Substitutions in a minibinder against a DUF1798 family protein

The target is a DUF1798 family protein from Amphibacillus.

Target sequence: MKGKMPMLYKLTDQLQVASLKLRDRFLHHEAPEDPRDSDFFQMVKAETEPYFNLVAKWEELALDAVKSRKVIVHPQQIEATRENFELILLHSYYIDEKPKKFMELVQAIDYVCQQIKY

Starting binder sequence: SEILRRLMDRLDDVFRDSDYGQFFIRFQRAAAGRARTPDKVRRVAAALRRAIESGSLEALYQQIKVALDIVS

Here is the predicted structure of the unmutated complex.
């Protein structure tokens, strides 16, 4: 685990920043008139790909840190955080979730990120 | 769950050549991972089977919403 903790902390910060940007998108955009519109989909695909890459790498490093006992969270919390982040990716573009539920997902992501950092 | 993993593999095959399908399958996988009880697993499996049988993007999108409601 030596040498990987600085990268995990960096990616955890990036995941938290990303969650807030996705929240801001959710709050300031309306659902697409047609969710199957090709131009809209191509934009979503292009904009979300870096977020998918970020959360996948974050999950990999976070699970390694849990296995090495460098971070005290359950592996299920890491896996759930990746899932929650991918869900807010979808909801932040398609605006297809209730605001209360969306904020619960964001809060759940932030909670695990704080456990990793502190 | 092994049943959900097998159904997700089948779903992946159904939409192998679809950029839309591959994108939305990521969200179905996230929902499936949240099914932590036998009842939720069974209900999410039913949603997955409906998407597989239909093979349409509309069905996939609607079954994602169903699965998310089940695991909420």
């Amino acid at each position: 685990m030596k040498g990987k903790m600085p990268m995990l902390y960096k990616l955890t910060d990036q995941l938290q920043v990303a969650s807030l940007k996705l929240r801001d998108r959710f709050l300031h955009h309306e659902a697409p008139e047609d969710p199957r519109d090709s131009d809209f989909f191509q934009m979503v695909k292009a904009e979300t790909e870096p977020y998918f890459n970020l959360v996948a790498k974050w999950e990999e490093l976070a699970l390694d840190a849990v296995k090495s006992r460098k971070v005290i969270v359950h592996p299920q919390q890491i896996e759930a955080t990746r899932e929650n982040f991918e869900l807010i990716l979808l909801h932040s573009y398609y605006i297809d979730e209730k605001p209360k539920k969306f904020m619960e997902l964001v809060q759940a992501i932030d909670y695990v990120c704080q456990q990793i950092k502190y | 769950s092994e049943i959900l993993r097998r159904l997700m593999d089948r779903l992946d095959d159904v939409f192998r050549d679809s950029d839309y399908g591959q994108f939305f399958i990521r969200f179905q996988r996230a929902a499936a991972g949240r099914a932590r009880t036998p009842d939720k697993v069974r209900r999410v499996a039913a949603a997955l089977r409906r998407a597989i049988e239909s093979g349409s993007l509309e069905a996939l999108y609607q079954q994602i919403k169903v699965a998310l409601d089940i695991v909420s």

Nothing here is measured at the bench: all structures are computed, and each outcome reflects how a prediction rates the interface.

1. Problem: With the starting binder as the baseline, what does p.Asp19Pro + p.Phe27Leu do in helix 2? Solution: The pair is predicted to be deleterious. In the baseline, Asp19 touches target Phe41 and forms a salt bridge with target Lys45, while Phe27 rests against target Phe52, Glu86 and Leu90. The variant cannot be placed reliably. Proline removes the charge and may strain the helix, and leucine offers less surface, so either could be responsible.

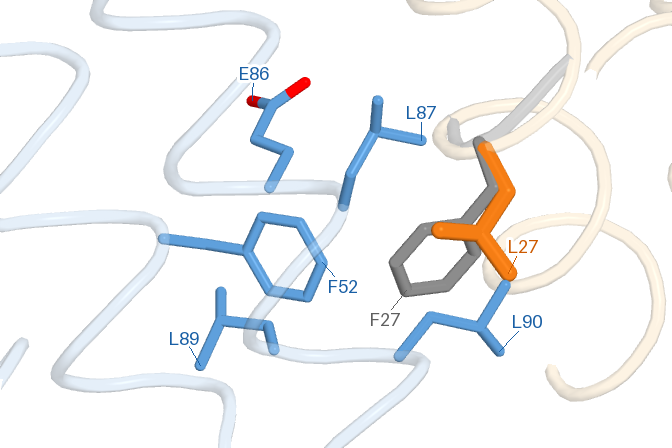
Binder p.Phe27Leu is overlaid on the baseline pose, with the old side chain gray, the new one orange and target residues, including Phe52, Glu86 and Leu90, blue. In every panel, a dashed line is a polar contact in that particular model; the text follows the consensus of the predictions, so the two can differ.

2. Problem: How does p.Arg26Phe + p.Arg34Ile fare on the same helix? Solution: It underperforms badly in silico. Arg26 normally lies against target Phe52, and Arg34 hydrogen-bonds to target Asn84 and touches target Leu87. No dependable pose emerges. Any relief of repulsion between Arg34 and the nearby target Lys101 appears to be outweighed.

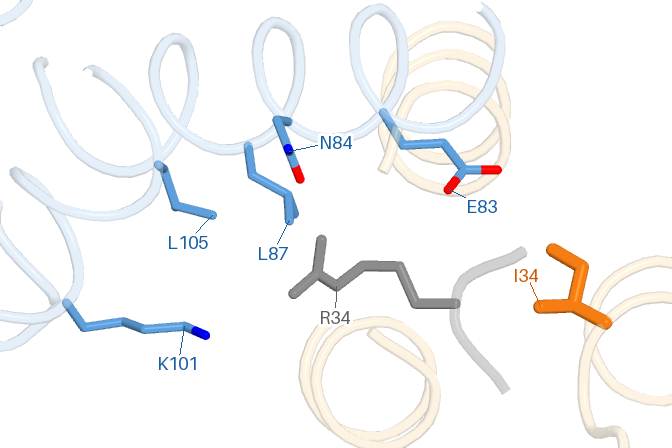
Binder p.Arg34Ile is overlaid on the baseline pose near target Asn84, Leu87 and Lys101.

3. Problem: What follows from p.Arg26Val alone? Solution: It is predicted to weaken binding greatly. Short, branched valine probably cannot reach target Phe52 as arginine does, and it suits a helix less well, though the variant's placement is too uncertain to confirm either idea.

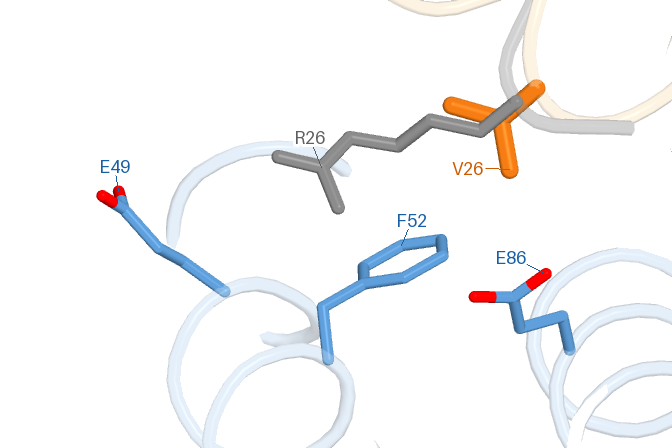
Binder p.Arg26Val appears with target Glu49, Phe52 and Glu86.

4. Problem: What is the effect of p.Tyr20Phe + p.Phe24Gln in helix 2? Solution: The variant is inferior by the score. The baseline sets Tyr20 against target Arg36 and Phe41, and Phe24 against target Leu90 and Tyr94. One substitution removes a hydroxyl and the other trades a hydrophobic ring for an amide. Their effects cannot be separated, and the new contacts are unresolved.

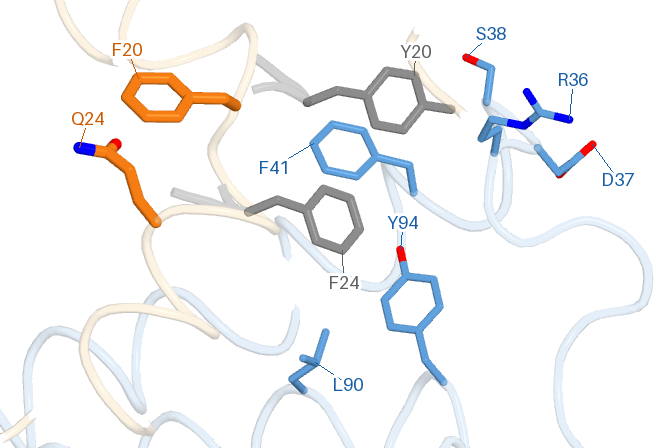
Binder p.Tyr20Phe + p.Phe24Gln is overlaid on the baseline pose beside target Arg36, Phe41, Leu90 and Tyr94.

5. Problem: What about p.Phe27Ile + p.Ile64Met, spanning helices 2 and 4? Solution: This is predicted to be very damaging, and it yields no trustworthy pose. Ile64 only grazes target Leu90 in the baseline, so loss of the well-packed Phe27 ring is the likelier cause, although the pair does not isolate it.

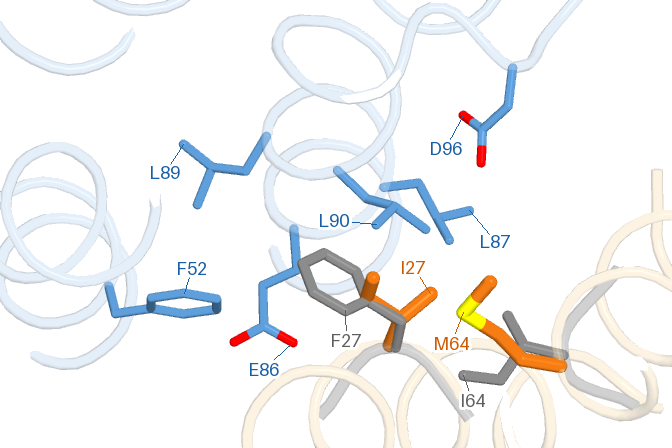
Binder p.Phe27Ile + p.Ile64Met is overlaid on the baseline pose near target Phe52, Glu86 and Leu90.

6. Problem: How does p.Phe27Val compare with the baseline? Solution: It is far inferior by the score. Its docking is uncertain, but valine plausibly leaves empty much of the space that the ring fills among target Phe52, Glu86 and Leu90.

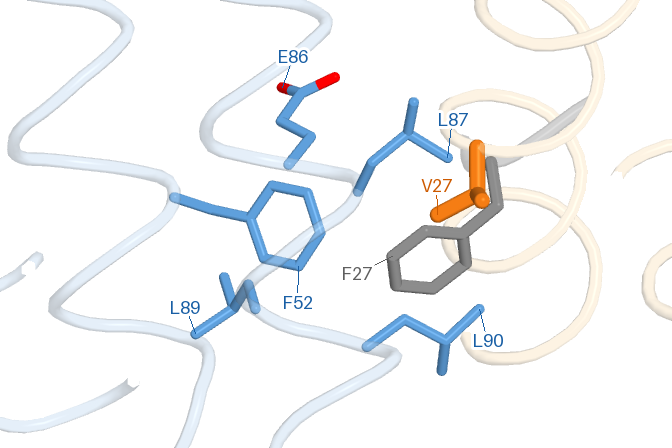
Binder p.Phe27Val is drawn with target Phe52, Glu86 and Leu90.

7. Problem: What happens with p.Phe23Ile + p.Phe24Ile in helix 2? Solution: Together they are predicted to be strongly deleterious. The original Phe23 meets target Phe41, Val44 and Phe52, while Phe24 covers target Leu90 and Tyr94. The variant has no settled pose, which suggests that hydrophobicity cannot replace ring shape at one or both positions.

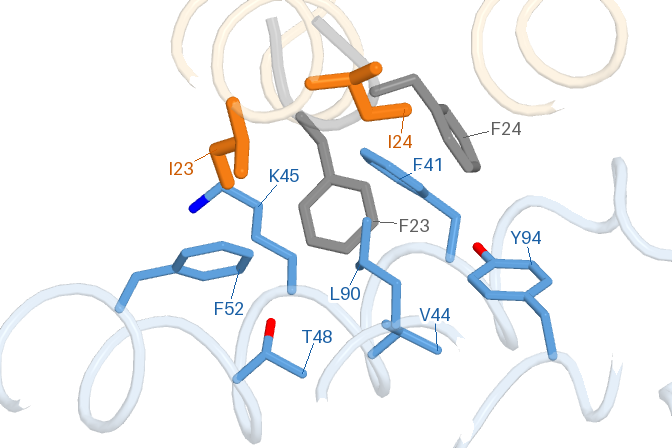
Binder p.Phe23Ile + p.Phe24Ile appears with target Phe41, Val44, Phe52, Leu90 and Tyr94.

8. Problem: Where does p.Phe27Met rank? Solution: It underperforms by a wide margin in silico and cannot be positioned with confidence. Methionine is long and hydrophobic, so the patch around target Phe52 and Leu90 seems to prefer a broad, rigid ring.

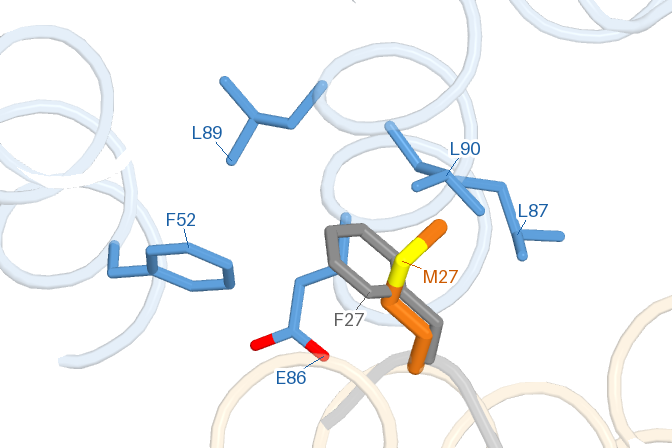
Binder p.Phe27Met is overlaid on the baseline pose beside target Phe52, Glu86 and Leu90.

9. Problem: What does p.Asp19Tyr + p.Phe23Leu do? Solution: It is predicted to weaken binding. Tyrosine cannot keep the salt bridge to target Lys45, and leucine has less surface to offer target Phe41, Val44 and Phe52. Either loss may matter, and no reliable structure shows what replaces them.

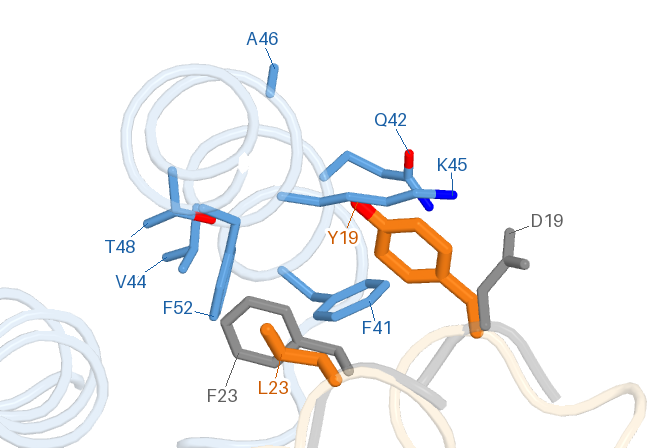
Binder p.Asp19Tyr + p.Phe23Leu is overlaid on the baseline pose near target Phe41, Val44, Lys45 and Phe52.

10. Problem: How does p.Arg34Met behave by itself? Solution: The substitution is predicted to be highly damaging. Methionine might still touch target Leu87, but it cannot reproduce arginine's hydrogen bonding to target Asn84. The polar tip therefore seems important, though the variant's pose is undetermined.

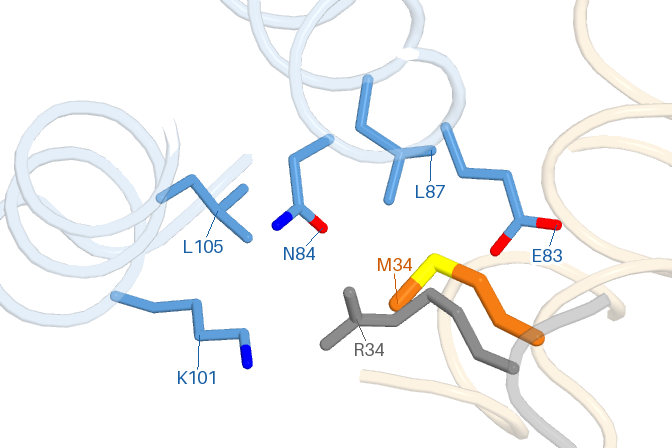
Binder p.Arg34Met is shown with target Glu83, Asn84, Leu87 and Lys101.

11. Problem: On helix 4, what comes of p.Glu58Thr? Solution: By the score it is much inferior, with no convincing arrangement of the complex. Glu58 pairs with target Arg36 in the baseline, and short, neutral threonine cannot supply that salt bridge, which may help hold this design in place.

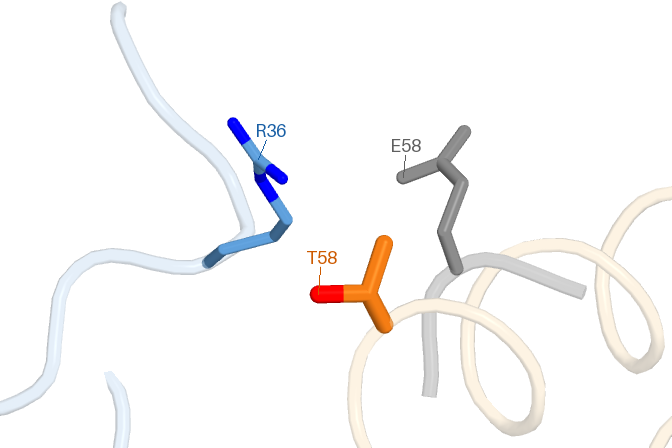
Binder p.Glu58Thr appears with target Arg36.

12. Problem: What is the outcome of p.Phe24Trp + p.Arg34Thr? Solution: The combination is predicted to weaken binding sharply. Tryptophan may crowd target Leu90 and Tyr94, but the placement is too doubtful to tell. Losing Arg34 and its reach to target Asn84 could be enough, as variant 10 suggests.

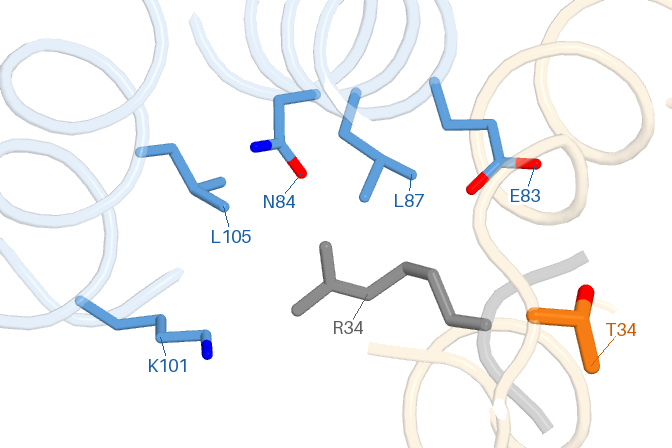
Binder p.Arg34Thr is overlaid on the baseline pose beside target Glu83, Asn84 and Leu87.

13. Problem: How does p.Gly33Arg fare in helix 2? Solution: It greatly outperforms the starting binder in silico and becomes the baseline. Glycine hardly reaches target Glu83, whereas arginine forms a salt bridge with it. Binder Arg34 now also pairs with Glu83 and no longer sits close to target Lys101, while target Leu87 exchanges contact with binder Ala30 for binder Phe27. Better charge matching probably explains the gain, perhaps helped by a steadier helix without glycine.

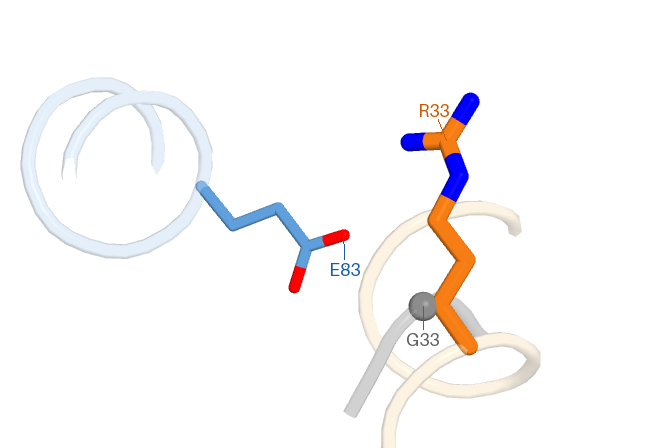
Binder p.Gly33Arg is shown with target Glu83.

14. Problem: With Arg33 carried forward, what does p.Phe24Leu + p.Tyr61Ser do? Solution: It is predicted to be severely deleterious. The variant gives up the Phe24 ring beside target Leu90 and Tyr94, along with a helix 4 tyrosine that leans on target Pro35 and hydrogen-bonds to target Asp96. Either smaller side chain could leave a gap, but no credible pose is available to inspect.

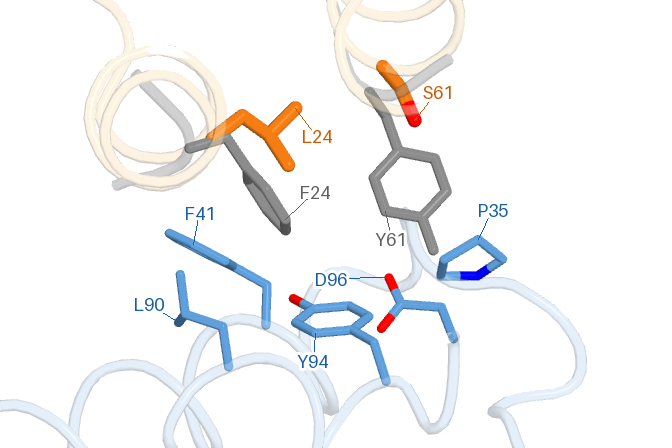
Binder p.Phe24Leu + p.Tyr61Ser appears with target Pro35, Leu90, Tyr94 and Asp96.

15. Problem: What follows from p.Ala30Ile + p.Ile64Leu, in helices 2 and 4? Solution: The pair is predicted to be highly beneficial, and both substitutions enter the baseline. Ala30 has no persistent contact beforehand, whereas Ile30 nestles against target Glu83 and Leu87. Leu64 just brushes target Leu90. Elsewhere, binder Tyr20 gains contact with target Pro35 and binder Arg33 pairs with target Glu79, while binder Phe27 leaves target Leu87. Fuller packing at position 30 is a plausible cause, but neither substitution is tested alone.

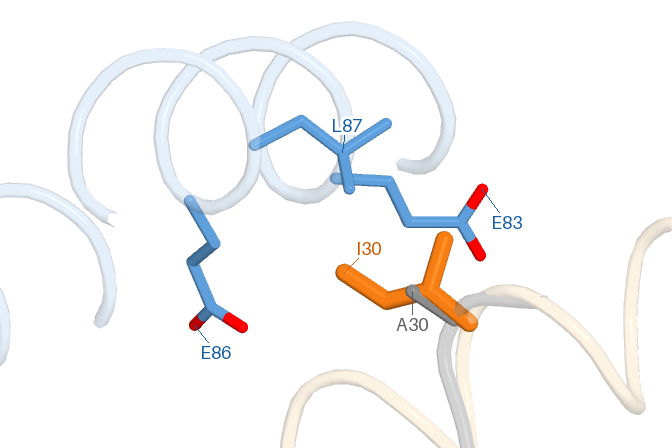
Binder p.Ala30Ile is drawn with target Glu83, Glu86 and Leu87.

16. Problem: How does p.Asp19Glu + p.Tyr61Arg compare with this baseline? Solution: It is predicted to be neutral and is not retained. Glu19 keeps the contact with target Phe41 and the salt bridge to target Lys45, adding a hydrogen bond to target Gln42. Arg61 still lies on target Pro35, and binder Asp69 comes near the like-charged target Glu97. Preserving the main contacts probably explains why so little changes.

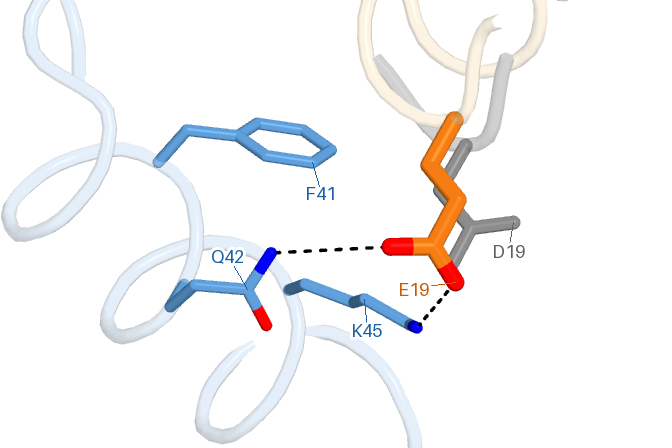
Binder p.Asp19Glu appears with target Phe41, Gln42 and Lys45.

17. Problem: What does p.Phe27Leu do on its own? Solution: It underperforms heavily in silico. Leucine still meets target Glu86 and Leu90 but loses target Phe52, again suggesting a need for the ring. Binder Asp19 and Tyr20 also lose their packing against target Phe41 and Pro35, respectively. Binder Glu58 regains its salt bridge to target Arg36, absent from the current baseline, without rescuing the variant.

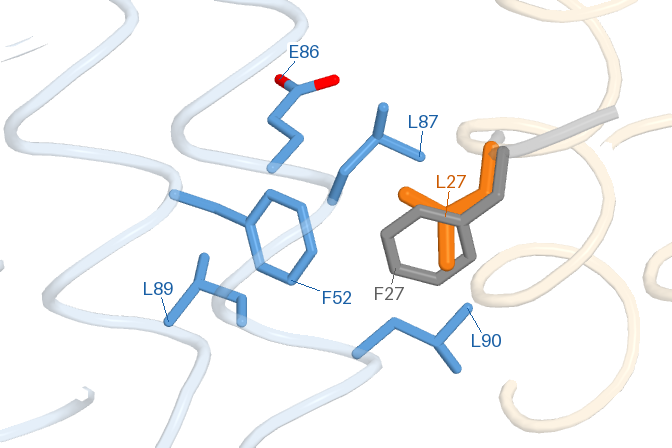
Binder p.Phe27Leu is shown with target Phe52, Glu86 and Leu90.

18. Problem: What happens with p.Phe27Leu + p.Ile30Ser? Solution: The variant is inferior to the baseline by the score. Leu27 touches target Glu83 and Glu86, without the ring's contacts to target Phe52 and Leu90. Ser30 hydrogen-bonds to target Glu83 in place of isoleucine's packing. The binder docks differently, so these contacts say little about serine's value in the baseline arrangement.

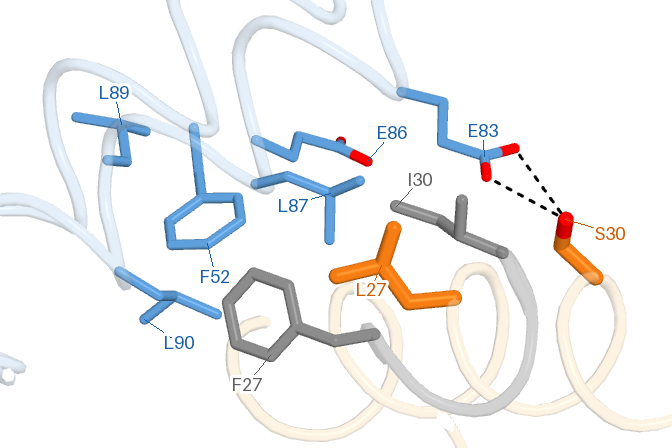
Binder p.Phe27Leu + p.Ile30Ser appears with target Phe52, Glu83, Glu86, Leu87 and Leu90.

The best design overall is variant 15, which carries p.Ala30Ile + p.Gly33Arg + p.Ile64Leu. It is far superior to the start by the score, and its interface is predicted with confidence.

Final binder sequence: SEILRRLMDRLDDVFRDSDYGQFFIRFQRIAARRARTPDKVRRVAAALRRAIESGSLEALYQQLKVALDIVS

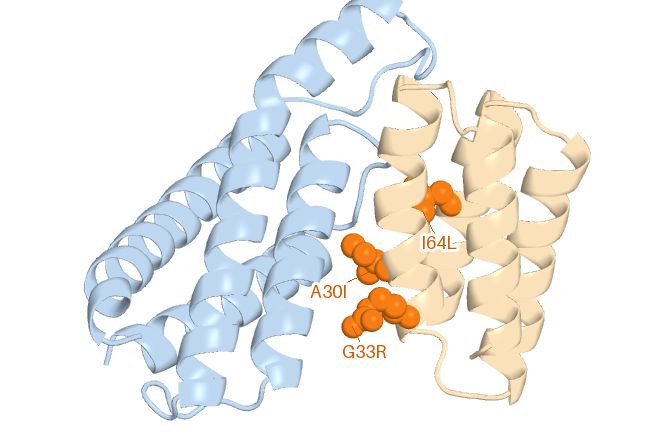
The final complex shows the target in pale blue and the binder in pale orange, with binder Ile30, Arg33 and Leu64 as orange spheres.

The predictions favor a binder whose helix 2 presents an aromatic center: Phe23 against target Phe41, Val44 and Phe52, Phe24 against target Leu90 and Tyr94, and Phe27 spanning target Phe52, Glu86 and Leu90. Beside these, binder Tyr20 covers target Pro35, Arg36 and Phe41 and hydrogen-bonds to the Pro35 backbone, while binder Ile30 adds hydrophobic bulk against target Glu83 and Leu87. Helix 4 lends support through Tyr61 on target Pro35 and Leu68 on target Leu87.

Around that center, the favored charges complement the target. An acid at binder position 19 faces target Lys45. Binder Arg26 lies along target Phe52 and pairs with target Glu86, binder Arg33 engages target Glu79 and Glu83, and binder Arg34 reaches target Glu83 and Asn84. Glutamate at binder position 19 together with arginine at 61 is predicted to be tolerated.

The predictions most directly disfavor nonaromatic replacements for binder Phe27 and hydrophobic replacements for binder Arg26 or Arg34. Removing the charge of binder Glu58 is costly in the starting design, although the best design lacks its salt bridge. Binder Phe23 and Phe24 also seem best kept, with the caution that every variant altering either carries another substitution.